# Side-chain swaps in an antibody against an HTH merR-type domain-containing protein

The target was an HTH merR-type domain-containing protein.

Target sequence: MTIAEVSRKYNLSADTLRYYERIGLIPTVHRSKSGIRDYTVEDCAWVEFAKCMRGAGIQVEALIEYVSLFQQGEDTTEARKQILIEQRELLLERMEEMRQTLERLNSKIDRYEQTVAVAEQKLRRE

Starting antibody Fv, numbered sequentially along each chain: VH: QVQLVESGGGVVQPGRSLRLSCAASGFTFSKYAMHWVRQAPGKGLEWVAVIFDDGDDKYSVDSVKGRFTISRDNSKNTLFLQMNSLRAEDTAVYYCAKNKDPGGRPNAMDVWGQGTTVTVSS VL: QSVLTQPPSVSAAPGQKVTISCSGSSSNEGYIGASWYQQLPGTAPKLLIYDYTKRPSGIPDRFSGSKSGTSTTLGITGLQTGDEADYYCGTLDVDKISYVFGGGTKLTVL

The two are predicted to dock like this:
Amino acid sequence: MTIAEVSRKYNLSADTLRYYERIGLIPTVHRSKSGIRDYTVEDCAWVEFAKCMRGAGIQVEALIEYVSLFQQGEDTTEARKQILIEQRELLLERMEEMRQTLERLNSKIDRYEQTVAVAEQKLRRE
Amino acid sequence: QVQLVESGGGVVQPGRSLRLSCAASGFTFSKYAMHWVRQAPGKGLEWVAVIFDDGDDKYSVDSVKGRFTISRDNSKNTLFLQMNSLRAEDTAVYYCAKNKDPGGRPNAMDVWGQGTTVTVSS
Amino acid sequence: QSVLTQPPSVSAAPGQKVTISCSGSSSNEGYIGASWYQQLPGTAPKLLIYDYTKRPSGIPDRFSGSKSGTSTTLGITGLQTGDEADYYCGTLDVDKISYVFGGGTKLTVL
Repeated sequence: MTIAEVSRKYNLSADTLRYYERIGLIPTVHRSKSGIRDYTVEDCAWVEFAKCMRGAGIQVEALIEYVSLFQQGEDTTEARKQILIEQRELLLERMEEMRQTLERLNSKIDRYEQTVAVAEQKLRRE
Repeated sequence: QVQLVESGGGVVQPGRSLRLSCAASGFTFSKYAMHWVRQAPGKGLEWVAVIFDDGDDKYSVDSVKGRFTISRDNSKNTLFLQMNSLRAEDTAVYYCAKNKDPGGRPNAMDVWGQGTTVTVSS
Repeated sequence: QSVLTQPPSVSAAPGQKVTISCSGSSSNEGYIGASWYQQLPGTAPKLLIYDYTKRPSGIPDRFSGSKSGTSTTLGITGLQTGDEADYYCGTLDVDKISYVFGGGTKLTVL
């Protein structure tokens, strides 16, 4: 697939796709005989993986290390698992922060309804 | 022995153009990403642009997109910055910098030139 | 542009230790590596630390880098009057497809 086709399929700009390759977030992309990027099925799978993990807030350094370890072979399976475990723990921490924020918002909403309800009762005669 | 020498700075009016050059020596220029970084008088460092080893992939800070173009000539070991539609806020010392690792991420600049001064004033 | 925060200034006496912090305004998920640069008055910046903790050849071991949570720190021990300079952190920001510097810290050696 051309970079334009991949860009449309995954909704990532061509600049982003080139940059992902340059920084090691995806492996080196296959090239045609003329030197133009020609994404294989495997290249596209890496693009999808990178997009998904970044969308979930996984640290870019962790993903680069994961890609690097994967390219080294099967001996790195446990190391790669540990990267994902560490990133899961970071994600759980962020989820707890969001939960606490939601609780504070719910409390403000509840107090607002109480304040409005009291004000409305004061305005009524009957 | 690694050296970077900038040239092409000067005083110009707003809306004009300048082309900066950076002559590189003492390393295999074609293997390294190269950066431009600027520093306005009395201010901090601002990254401007990077160009990767073969010249195909280039990126710049949003404030200069569409106005500045980074380029390189690997046969002459020279980095360029074409600056069009110059504004007063572009006034700065412009540094050429070499990325530390060949073929690597552009996250560290280990060799810097001494800079060339660009002043944009009416 | 950048939201990397450094203290504007720090000071200490010769022989003492200082630390300079560098932190993002939010999560650092899109950052790759932190580098530290020294800029002596009237000179170009010089790389002191790369990849959080590594020293290039020729940088004395009294300069050190560390990472803790979302913050990166430059440590300088055995302060000398020649260390009086501006210090900048920098990192690659993948989400912005750019490199970003902190605002800089002026070190004064009393």

Every structure and outcome here came from a model that predicts and scores interfaces, and none was confirmed by experiment.

## 1. Light Ile97→Val

The first mutant, light Ile97→Val in CDR-L3, was inferior by the score to the starting design, which served as the reference (the best design so far). Isoleucine had rested against Thr16 and Tyr19 on a target helix. Valine, one carbon smaller, reached only Tyr19. Heavy Arg105 gained a hydrogen bond to the backbone of target Ile23, but that apparently did not make up for the lost packing.

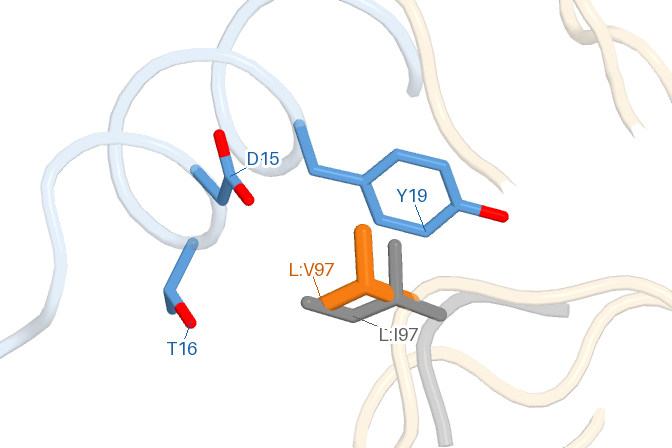
Light Ile97→Val, with the old side chain in gray, the new one in orange, and target Asp15, Thr16 and Tyr19 in blue. Dashes in these pictures mark polar contacts in a single prediction; the text goes by what most predictions agree on, which may be fewer bonds.

## 2. Heavy Tyr59→Asn

Heavy Tyr59→Asn, in CDR-H2, was predicted to weaken binding and was dropped. The tyrosine had lain against target Asp15 and Tyr19 and hydrogen-bonded to their backbone. The model could not place asparagine with confidence, so its contacts were unknown. A short polar side chain may simply have covered too little of this helix surface.

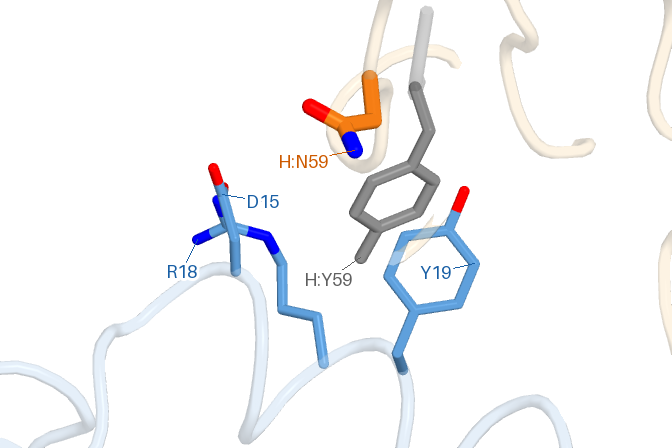
Heavy Tyr59→Asn beside target Asp15, Arg18 and Tyr19.

## 3. Heavy Gly104→Tyr

With heavy Gly104→Tyr in CDR-H3, the antibody was inferior by the score, and glycine stayed. Neither residue made a consistent contact with the target, so the contacts did not explain the result. Glycine allows backbone shapes that other residues adopt poorly, and the loop may have needed that freedom.

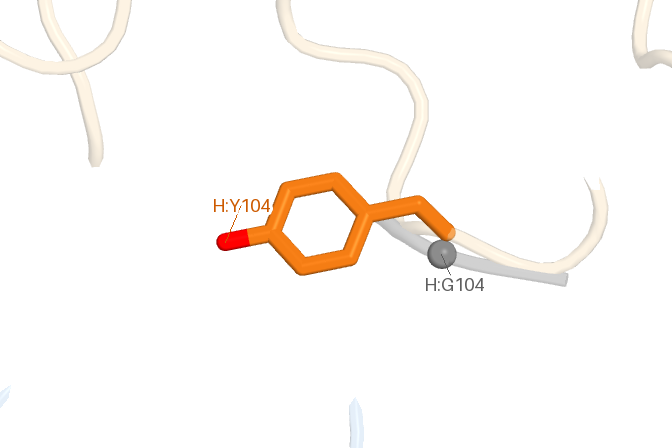
Heavy Gly104→Tyr, with no target residue near enough to be drawn.

## 4. Light Glu29→Gly

The CDR-L1 swap light Glu29→Gly left predicted binding essentially unchanged, and the reference stood. Glutamate had formed a salt bridge with target Arg94 and leaned on Gly57 and Gln59, while its backbone hydrogen-bonded to target Arg54 and Val60.

Glycine retained only the backbone-to-backbone bond with Val60, although the backbone of neighboring light Asn28 picked up a bond to Arg54. This suggested that the glutamate side chain offered little net benefit. Salt bridges often bring only modest gains, since both charges must give up some water to form them.

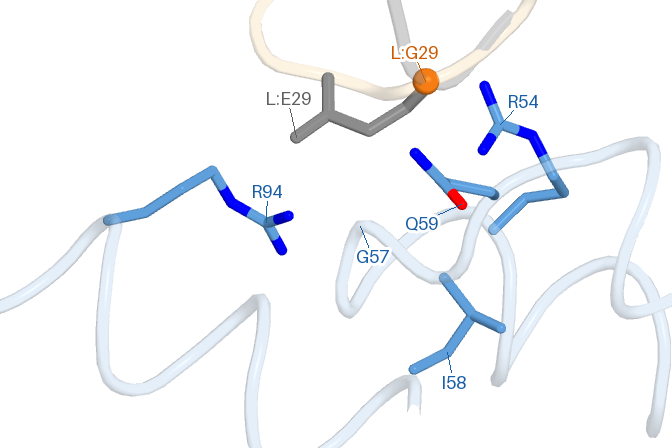
Light Glu29→Gly near target Arg54, Gly57, Gln59 and Arg94.

## 5. Heavy Tyr59→Leu / light Gly30→Ile

Pairing heavy Tyr59→Leu / light Gly30→Ile gave a mutant roughly level with the reference by the score, and neither swap was kept. Leucine still packed against target Asp15 and Tyr19, without the tyrosine's hydrogen bonds. In CDR-L1, isoleucine only grazed target Arg54 and Val60, as glycine had.

Elsewhere, target Asp15 gained a salt bridge with heavy Lys65 and a contact with light Ile97, while light Val94 lost touch with target Tyr19 and Ile23. Set beside the asparagine mutant, this hinted that nonpolar bulk mattered more than hydrogen bonding at heavy position 59, though the second swap and the shifted contacts left that uncertain.

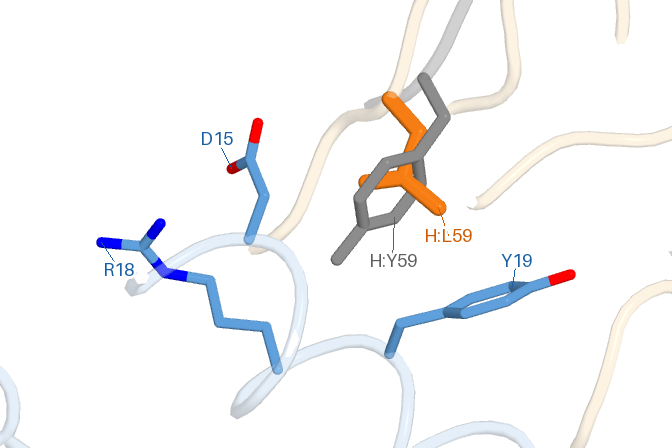
Heavy Tyr59→Leu with target Asp15, Arg18 and Tyr19.

## 6. Light Val94→Gln

Weaker binding was predicted for light Val94→Gln in CDR-L3, so the reference kept its valine. That residue had nestled against a largely hydrophobic patch formed by target Tyr19, Ile23 and Val60. Glutamine's position was too uncertain to interpret, but a longer side chain ending in a polar amide was plausibly a poor match for such a surface.

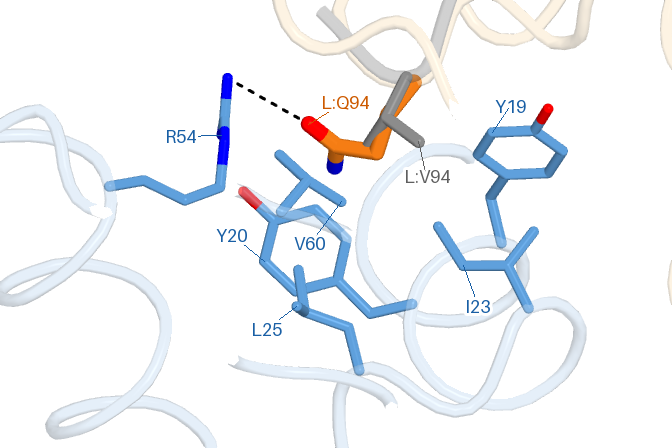
Light Val94→Gln among target Tyr19, Tyr20, Ile23, Leu25, Arg54 and Val60.

## 7. Heavy Asp57→Tyr

Heavy Asp57→Tyr, in CDR-H2, was far inferior by the score and was discarded. Aspartate had made salt bridges with target Arg22 and Arg37 and had sat against Arg18 and Arg22. The tyrosine had no reliable modelled position. Removing a negative charge from this cluster of arginines probably accounted for much of the loss, and fitting a large ring among them may have added to it.

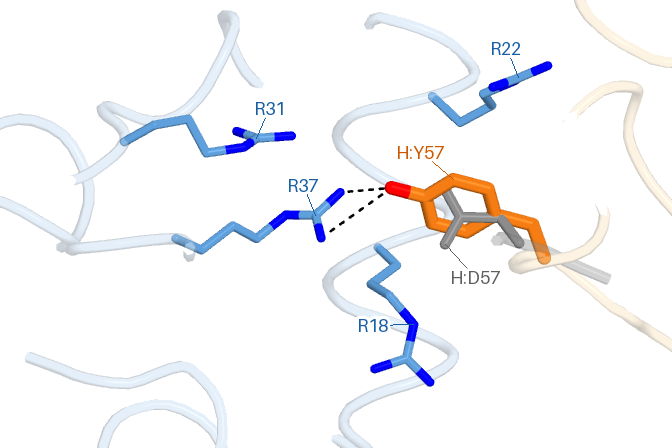
Heavy Asp57→Tyr with target Arg18, Arg22, Arg31 and Arg37.

## 8. Light Ile97→Leu

Light Ile97→Leu was predicted to strengthen binding, and this mutant became the reference. Leucine preserved the contacts with target Thr16 and Tyr19 and also reached Asp15. It has the same atoms as isoleucine but branches one carbon farther from the backbone, which seemed to let it cover more of the helix. The valine mutant fitted the same reading, having covered less and fared worse.

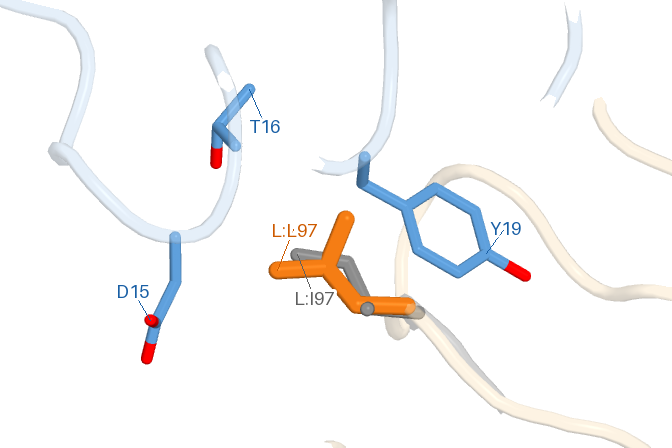
Light Ile97→Leu beside target Asp15, Thr16 and Tyr19.

## 9. Light Gly30→Asn

Adding light Gly30→Asn to the new reference made no appreciable difference to the score, so it was not carried forward. Where glycine had only brushed target Arg54 and Val60, asparagine formed a hydrogen bond to Arg54. Heavy Arg105 also gained packing against target Ile64 relative to this reference. The new hydrogen bond may have been worth little more than the bonds to water it would replace.

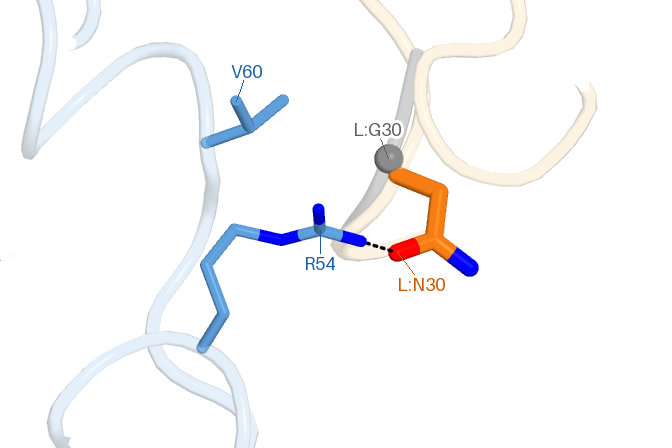
Light Gly30→Asn near target Arg54 and Val60.

## 10. Heavy Phe52→Tyr / light Leu97→Tyr

The double swap heavy Phe52→Tyr / light Leu97→Tyr was predicted to weaken binding greatly, and the reference stayed in place. In CDR-H2, the new tyrosine lay against target Arg22, as phenylalanine had. Light Tyr97 kept leucine's contacts with target Asp15, Thr16 and Tyr19 and added hydrogen bonds to Ser13 and Thr16, including the latter's backbone.

Nothing in those contacts explained so large a drop, and this mutant alone could not show which swap was responsible.

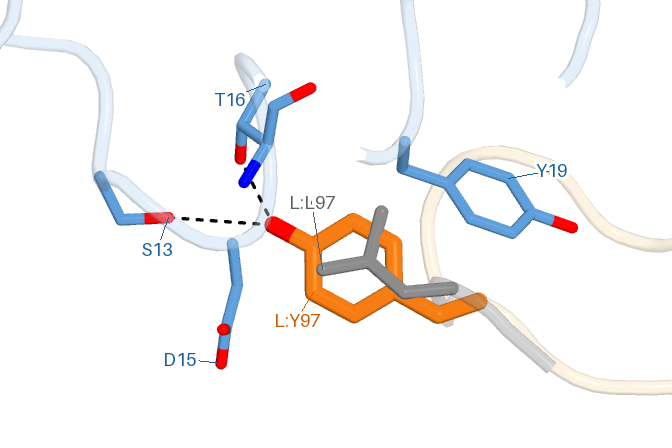
Light Leu97→Tyr with target Ser13, Asp15, Thr16 and Tyr19.

## 11. Light Glu29→Gly / light Ser98→Ala

Together, light Glu29→Gly / light Ser98→Ala were superior by the score, and both joined light Leu97 in a new reference. Glycine again held the backbone bond to target Val60 while giving up glutamate's contacts with Arg54, Gln59 and Arg94. In CDR-L3, alanine made only glancing contact with target Tyr19, like serine before it. Heavy Arg105 gained a hydrogen bond to the backbone of target Ile23 and packing against Ile64.

The glycine swap had been neutral alone, but that was before Leu97 arrived, and the alanine swap was never tested separately. The gain therefore belonged to the pair, perhaps through a small change in how the loops settled on the target.

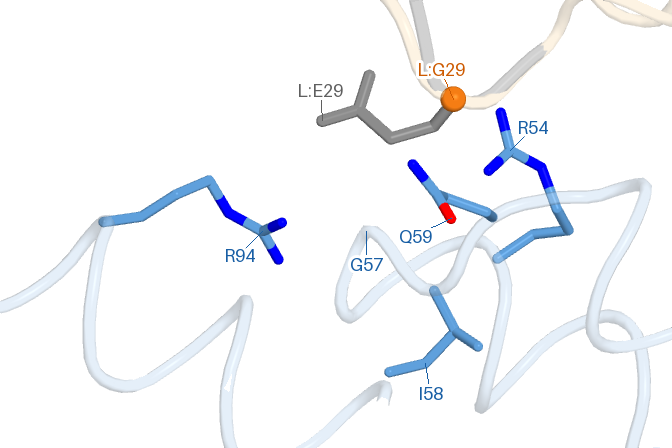
Light Glu29→Gly alongside target Arg54, Gly57, Gln59 and Arg94.

## 12. Light Ile32→Val

Predicted binding held about steady with light Ile32→Val in CDR-L1, and the swap was not adopted. Isoleucine had spanned target Ile23, Val60, Glu61 and Ile64. Valine no longer reached Ile23, and heavy Arg105 lost its bond to that residue's backbone. The remaining packing against Val60, Glu61 and Ile64 appeared to be enough.

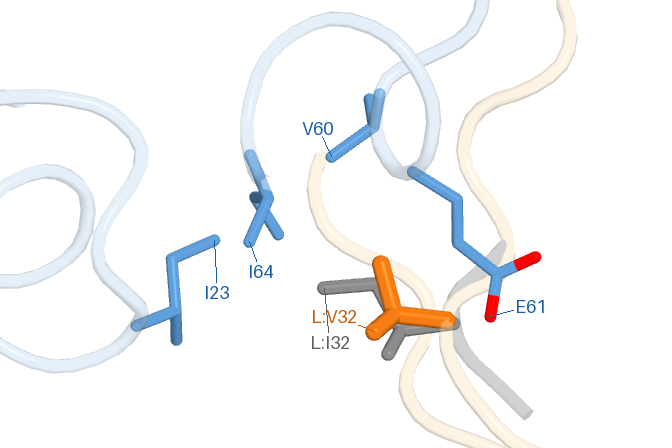
Light Ile32→Val among target Ile23, Val60, Glu61 and Ile64.

## 13. Heavy Phe52→Tyr

On its own, heavy Phe52→Tyr was far inferior by the score, so phenylalanine remained. Both rings rested on target Arg22, leaving the contacts with no explanation to offer. Tyrosine adds only a hydroxyl, which may have crowded its neighbors or been buried without a partner.

This swap could thus have been enough to cause the drop in mutant 10, although the effect of light Tyr97 itself remained unknown.

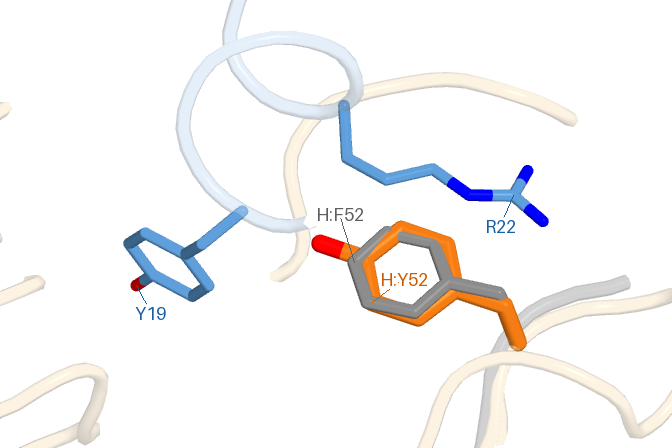
Heavy Phe52→Tyr beside target Tyr19 and Arg22.

## 14. Light Ile32→Val / light Lys96→Arg

The mutant carrying light Ile32→Val / light Lys96→Arg was about equal to the reference by the score and did not replace it. As before, valine kept its contacts with target Val60, Glu61 and Ile64 but missed Ile23, and heavy Arg105 lost its bond to the Ile23 backbone. Neither lysine nor arginine at light position 96, in CDR-L3, engaged the target consistently, so exchanging one positive side chain for another seemed to matter little.

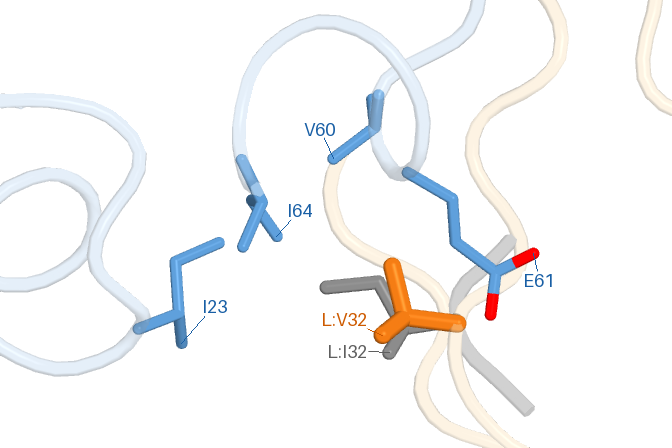
Light Ile32→Val with target Ile23, Val60, Glu61 and Ile64.

## The best design and what the target wanted

Mutant 11 was the best overall, carrying light Glu29→Gly / Ile97→Leu / Ser98→Ala and an unchanged heavy chain. It was far superior to the starting design by the score, and its interface was predicted with confidence.

Final sequence: VH: QVQLVESGGGVVQPGRSLRLSCAASGFTFSKYAMHWVRQAPGKGLEWVAVIFDDGDDKYSVDSVKGRFTISRDNSKNTLFLQMNSLRAEDTAVYYCAKNKDPGGRPNAMDVWGQGTTVTVSS VL: QSVLTQPPSVSAAPGQKVTISCSGSSSNGGYIGASWYQQLPGTAPKLLIYDYTKRPSGIPDRFSGSKSGTSTTLGITGLQTGDEADYYCGTLDVDKLAYVFGGGTKLTVL

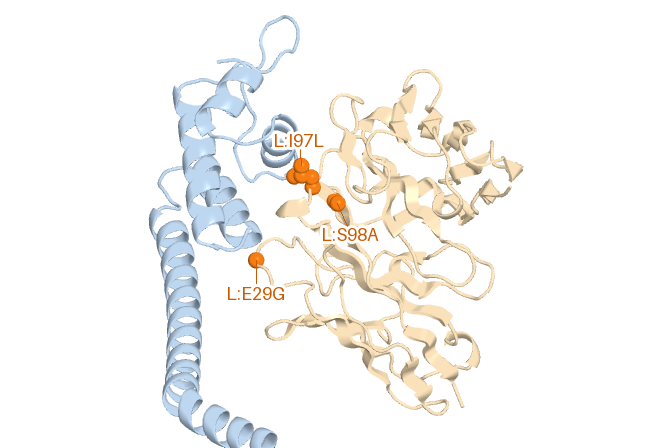
The whole final complex, with the target in pale blue, the antibody in pale orange and the side chains that differ from the start as orange spheres.

Around target Arg22, the predictions favored negative charge beside a plain aromatic ring. Heavy Asp53, Asp54 and Asp57 all formed salt bridges with it, Asp57 also paired with target Arg18 and Arg37, and heavy Phe52 supplied the ring. Tyrosine at heavy position 52 or 57 was the clearest thing to avoid.

Along target Asp15, Thr16 and Tyr19, they favored nonpolar side chains with enough reach. That meant leucine over isoleucine or valine at light 97, and tyrosine, or possibly leucine, over asparagine at heavy 59. Near target Ile23 and Val60, valine was preferred to glutamine at light 94, while light 32 accepted either isoleucine or valine.

Light 29 needed no side chain to hold its backbone bond to target Val60, and glycine there was favored together with alanine at light 98. Light Asp95 paired with target Arg54, light Gly33, Tyr52 and Lys67 engaged target Glu61, and heavy Arg105 lay against target Ile23 and Ile64, but no swap tested those positions. Overall, the predictions favored matched charge and well-fitted packing, with no clear reward for extra hydrogen bonds alone.